Reading a minibinder interface with a Schlafen AlbA-2 domain

A protein surface that sets greasy side chains among acidic and basic ones poses a chemical problem: a binder has to cover the nonpolar parts without stranding charges away from water or a partner. Here that surface belongs to a Schlafen AlbA-2 domain-containing protein from Cyanophyceae, and the binder is a 67-residue minibinder.

Target sequence, possibly one domain of the protein: MINLETLDHWLLAPTETERLEFKEAKQQFNQTKLLKYCVALSNEGGGYIVLGVTDKRPRQVVGSQAWSTAEALNGIKADIFHKLRFRVDITELQHANGRVLVFDVPPRPVGQIGI

Starting binder: QVRFRSRSRFKFSEDQLDFFKELVKEPFDPDDLSSDGRRIGYGLRIERDKKTGEYYLTTYRYIKDDQ

Computed backbone of the complex, before any changes:
């Protein structure tokens, strides 16, 4: 389960894994870039896209308003499934320094098209 | 210079070709860092199996020599 303890651990550890993508995305994040990262992470064995965190060291929470409504979150989940044929879990975290949005990308596409 | 590390391929049908052609035009940001401070870049590539005609998205990665 992804929670604030998970996030705090990620912020403290140096990222040496290709499976964590930190992006500030303070106001918005490009949907086409999101889909690219989902494909890339899925092909590399799965991973996480973390919005609202600095993409340079030191890793700091700055907050993100990307997909900030329930309608927007449901919309991007549906679009990911429609375009990529796999489901991505999305977790919102309310950190002391801002909102963090986490996309949990599975290791492989599901369905016949995305074997 | 390019280090290819895709463990699997994302197969897609021809009716999605125009969508994926646009998808692969977006460059990746080199946000990952190696343990020695080098940055890691990612790329997507559309490949077609010439024997079967099937389409795939593959991921490749490379290490950039910059700070």
């Amino acid at each position: 389960m992804i929670n604030l303890e998970t996030l705090d651990h990620w912020l403290l550890a140096p990222t040496e894994t290709e499976r964590l993508e930190f992006k500030e995305a303070k106001q918005q994040f490009n949907q086409t870039k999101l889909l690219k990262y989902c494909v890339a992470l899925s092909n590399e064995g799965g991973g996480y896209i973390v919005l609202g965190v600095t993409d340079k060291r030191p890793r700091q929470v700055v907050g993100s308003q990307a997909w900030s409504t329930a309608e927007a979150l449901n919309g991007i989940k549906a679009d990911i499934f429609h375009k990529l044929r796999f489901r991505v879990d999305i977790t919102e975290l309310q950190h002391a320094n801002g909102r963090v949005l986490v996309f949990d990308v599975p290791p492989r596409p599901v369905g016949q098209i995305g074997i | 210079q390019v280090r290819f590390r895709s463990r699997s391929r994302f197969k897609f049908s021809e009716d999605q070709l125009d969508f994926f052609k646009e998808l692969v035009k977006e460059p990746f940001d080199p946000d990952d860092l190696s343990s020695d401070g080098r940055r890691i870049g990612y790329g997507l590539r559309i490949e077609r199996d010439k024997k079967t005609g099937e389409y795939y998205l593959t991921t490749y990665r490379y290490i950039k020599d910059d700070q």

All structures and outcomes here are computed from models of the interface, not measured. Each candidate makes replacements in the template, the best binder so far, and is compared with it.

Q: What happens with V to Y at position 24 and K to Y at position 25?

A: Predicted affinity falls, and the template stays. On the binder's helix, V24 only grazes target K36, and K25 has no lasting contact. With both tyrosines the binder cannot be placed reliably, so the cause is unclear.

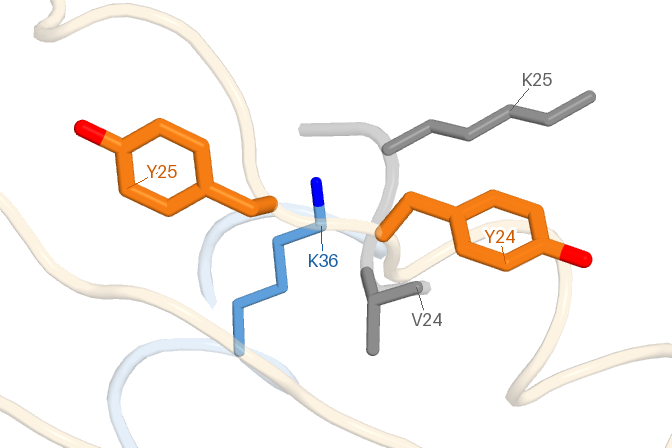
V to Y at position 24 and K to Y at position 25 near target K36, with old side chains gray, new ones orange and target residues blue. These views use one predicted model apiece and draw its polar contacts as dashes; the discussion ignores those that don't recur across predictions.

Q: What about Y to R at position 42?

A: This candidate is predicted to bind more tightly and becomes the template. The tyrosine, on the second strand, hardly reaches target E21, whereas arginine forms salt bridges with target E21 and E44. The binder shifts, and its L23 leaves target T32, but the charge pairing probably outweighs that loss.

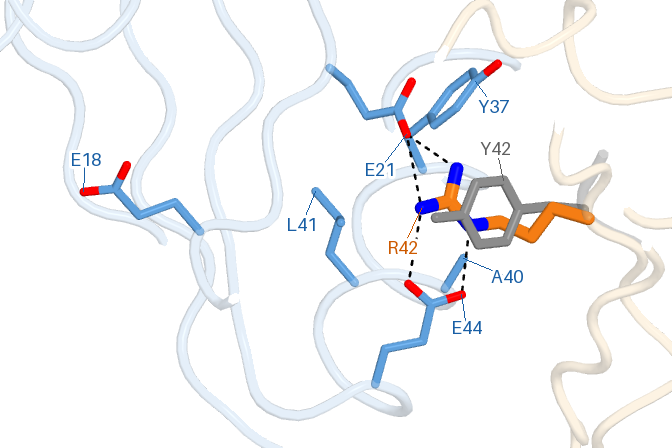
Y to R at position 42, with target E21, Y37 and E44.

Q: How does D to N at position 32 fare?

A: Predicted affinity is about unchanged, so aspartate stays. In this template the loop residue merely skirts target D55, K56, R57 and R59, and asparagine only brushes target E16, so little seems to be at stake.

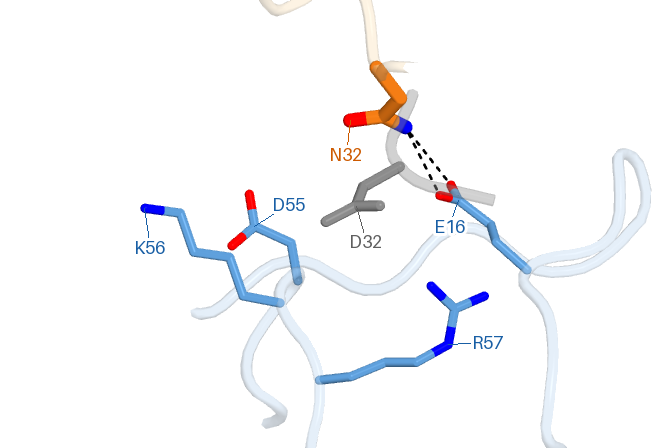
D to N at position 32, with target E16, D55, K56 and R57.

Q: What follows from F to M at position 10 and F to L at position 19?

A: The pair is computed to be favorable and is kept. On the first strand, position 10 trades target V39, N43, L84 and F86 for target R108. On the helix, position 19 keeps target K83 but loses target L35. These thinner contacts do not explain the gain, and neither replacement can be credited alone.

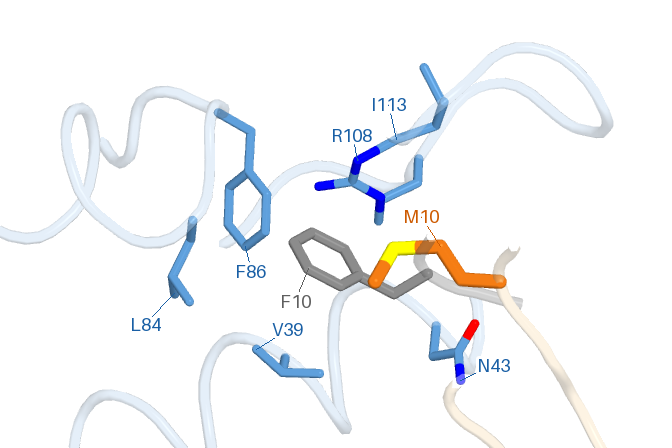
F to M at position 10, with target V39, L84, F86 and R108.

Q: And L to Q at position 19 with L to V at position 44?

A: Predicted affinity falls sharply, and both are dropped. Binder L19 rests against target K83, and binder L44, on the second strand, lightly meets target K36 and V39. A polar amide and a shorter side chain may cover this surface poorly, but no dependable arrangement emerges to confirm it.

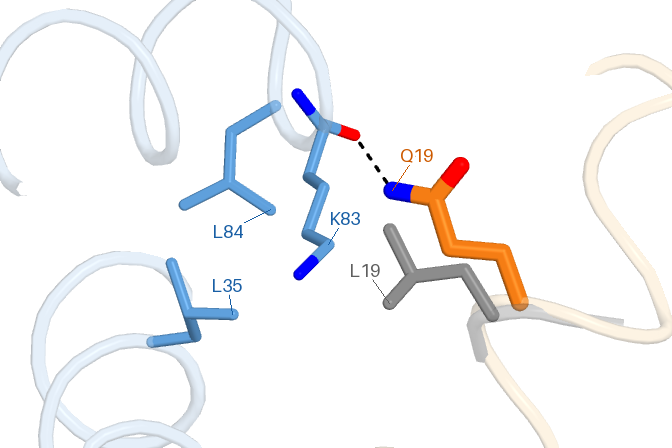
L to Q at position 19, with target L35, K83 and L84.

Q: What do E to D at position 26 and F to L at position 28 do?

A: They are predicted to weaken binding and are not kept. In the loop, position 26 retains its backbone hydrogen bond to target K36. Leucine still meets target K36 and Y37 but misses target A40, which phenylalanine reaches. Binder D29 also loses its salt bridges to target K23 and K33, a plausible cost despite added nonpolar contact elsewhere.

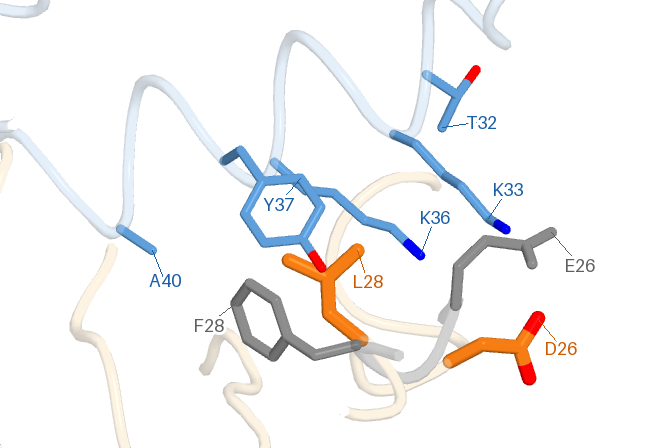
E to D at position 26 and F to L at position 28, with target K36, Y37 and A40.

Q: What about F to L at position 4 and S to A at position 35?

A: Predicted affinity rises, and both loop replacements join the template. Position 4 has no lasting contact either way, while alanine gains only a faint touch on target T15 and R57. The contacts leave the gain unexplained.

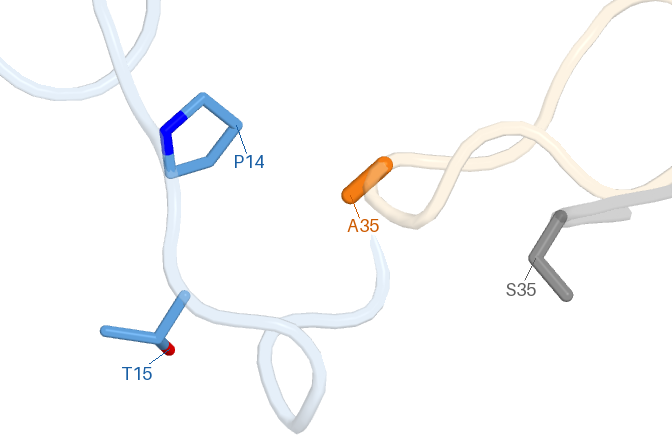
S to A at position 35 near target P14 and T15, with the old binder overlaid on the new pose.

Q: How do L to Q at position 23 and D to L at position 29 fare?

A: They are predicted to destabilize the complex severely and are discarded. Binder L23 lies against target T32 and L35, while binder D29 pairs with target K23 and K33. The candidate has no reliable placement. Making a greasy contact polar and a charged contact greasy probably mismatches the surface, though the two effects cannot be separated.

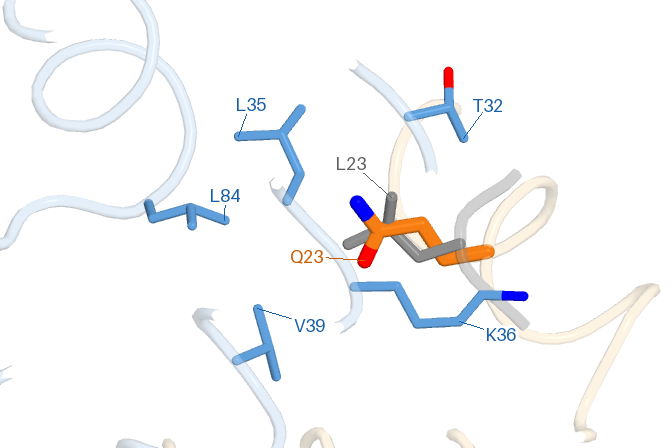
L to Q at position 23, with target T32, L35 and K36.

Q: What happens with Q to Y at position 16 and F to Y at position 20?

A: This candidate is predicted to bind more weakly, so the template stands. On the helix, Y16 stays against target R85 but lacks glutamine's hydrogen bond to the backbone of target K83, and binder D15 loses its salt bridge to target R85. Binder Y20 sits more firmly on target L84, apparently without compensating.

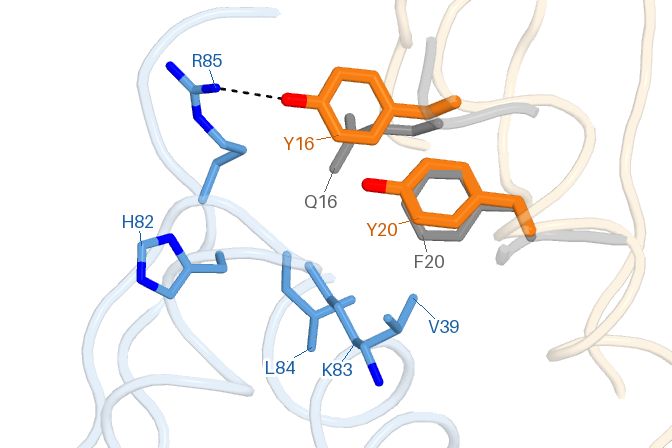
Q to Y at position 16 and F to Y at position 20, with target K83, L84 and R85.

Q: And S to N at position 6 with F to R at position 28?

A: The pair is computed to be strongly unfavorable and is dropped. Position 6, on the first strand, has no lasting contact before or after. The ring of binder F28 covers target K36, Y37 and A40, whereas arginine only grazes that lysine, and nearby backbone hydrogen bonds disappear. Losing the ring and adding positive charge beside a lysine are plausible causes.

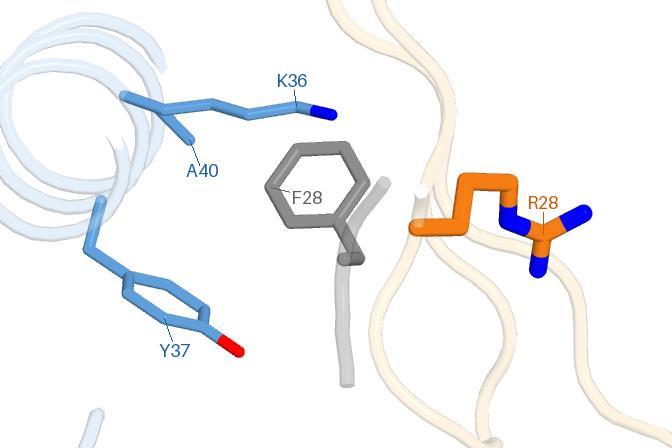
F to R at position 28, with target K36, Y37 and A40.

Q: What does L to F at position 33 do?

A: Predicted affinity holds about level, and leucine stays. This loop leucine has no persistent partner here, and phenylalanine scarcely reaches target R57, so the ring seems to have little to cover.

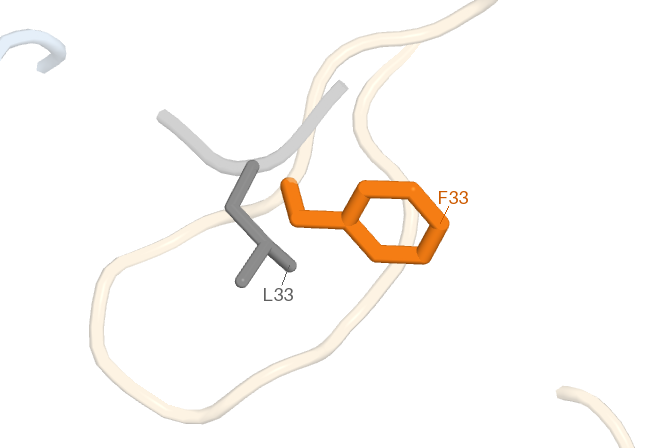
L to F at position 33, with no target residue close enough to draw.

Q: What follows from F to Y at position 20 and R to A at position 45?

A: Together they are predicted to strengthen binding and are carried forward. Position 20 still only brushes target V39 and L84, and position 45, on the second strand, remains without a steady partner. Elsewhere, binder D32 gains a salt bridge to target K23 and a hydrogen bond to target Y37, while nearing the like charge of target E21. The benefit may be indirect, and neither replacement is isolated.

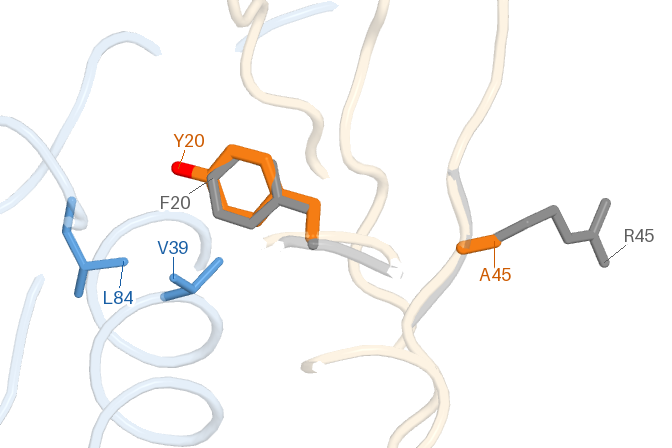
F to Y at position 20 and R to A at position 45, with target V39 and L84.

Q: How does D to K at position 32 fare?

A: Predicted affinity falls, so aspartate remains. Lysine turns close like charges into salt bridges with target E21 and D55, but gives up the bonds to target K23 and Y37. The binder shifts, and its L33 loses hold of target D55. Relieving the repulsion seems to cost more than it returns.

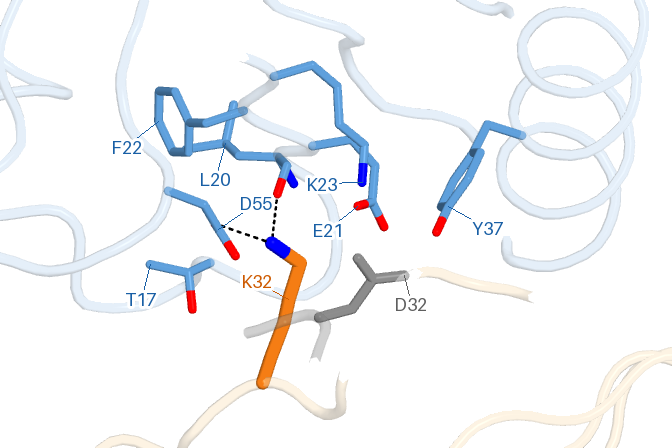
D to K at position 32, with target E21, K23, Y37 and D55.

Q: What about M to Y at position 10?

A: It is computed to be unfavorable, and methionine stays. Tyrosine keeps target R108 and adds target N43 and V110, but binder D32 exchanges its bonds to target K23 and Y37 for a salt bridge to target R59. The bulkier ring may disturb how the loop sits.

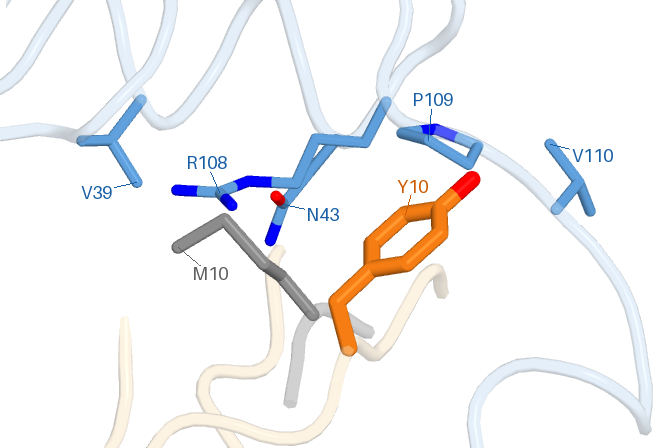
M to Y at position 10, with target N43, R108 and V110.

Q: And L to T at position 33?

A: Predicted binding is much the same, and the template is unchanged. Leucine now lies against target D55, while threonine makes hydrogen bonds to target D55 and R59. Binder R61, however, loses its salt bridge to target E44, so gains and losses may cancel.

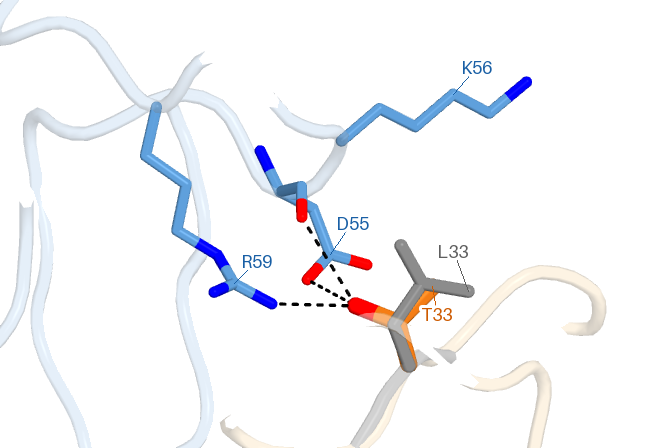
L to T at position 33, with target D55, K56 and R59.

Q: What happens with L to V at position 57?

A: Valine is predicted to stabilize the complex and enters the template. On the third strand, leucine only skims target V39 and N43. Valine settles against target V39, as does binder Y20, suggesting that the smaller, strand-favoring side chain allows a closer fit.

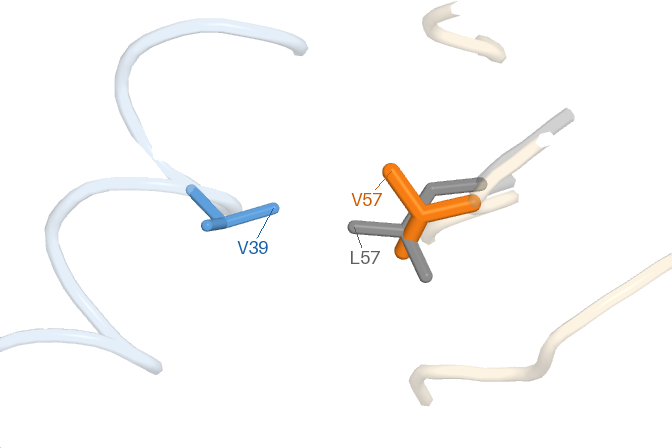
L to V at position 57, with target V39.

Q: What does D to V at position 32 do?

A: The candidate is predicted to bind far more weakly and is set aside. Valine rests on target E16 and cannot reproduce aspartate's bonds to target K23 and Y37. Binder V24 and L33 also lose backbone hydrogen bonds to target K36 and D55, respectively. Aspartate appears to anchor the loop in this template, a role it lacks in the earlier one that tolerates asparagine.

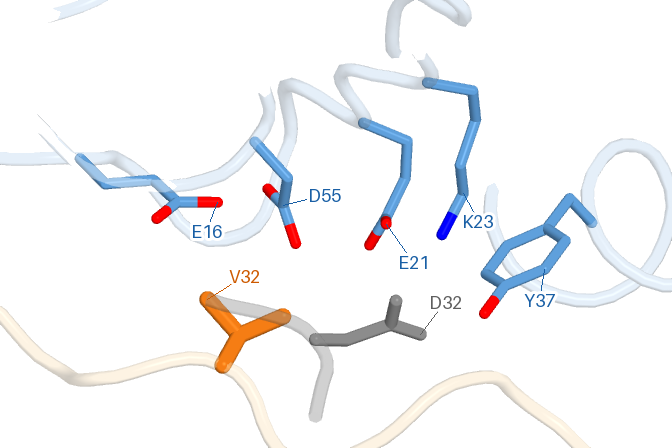
D to V at position 32, with target E16, K23, Y37 and D55.

The best design overall is the template that gains V57. It also carries L4, M10, L19, Y20, A35, R42 and A45, and is predicted to bind far more tightly than the starting binder.

Final binder: QVRLRSRSRMKFSEDQLDLYKELVKEPFDPDDLSADGRRIGRGLAIERDKKTGEYYVTTYRYIKDDQ

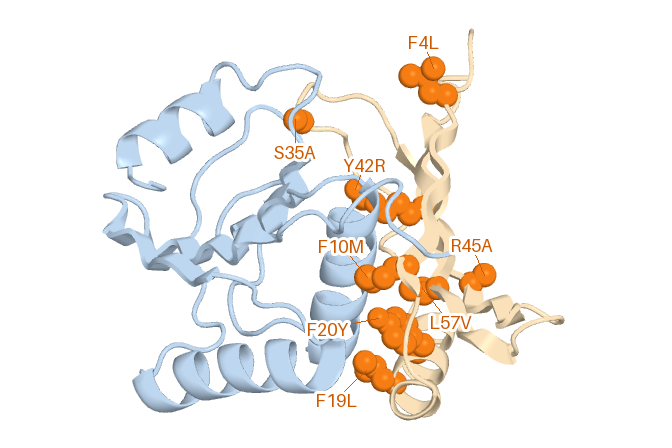
The whole final complex, with the target pale blue, the binder pale orange and side chains that differ from the start as orange spheres.

The predictions favor nonpolar cover along the target helix bearing T32, L35, K36, Y37, V39 and A40. The binder supplies it with leucines at positions 23 and 44, aromatic rings at 20 and 28, and a compact valine at 57. Alongside, binder M10 meets target F86 and R108, binder L19 rests on target K83, and binder Q16 bonds to that lysine's backbone, although much of this evidence comes from paired replacements.

Around that patch, the predictions favor matched charges: binder R42 for target E21 and E44, binder D29 for target K23 and K33, and binder D32 for target K23, with a hydrogen bond to target Y37. They disfavor tyrosine at binder position 10, lysine or valine at 32, and combinations that make 19, 23 or 28 polar or strip the charge from 29.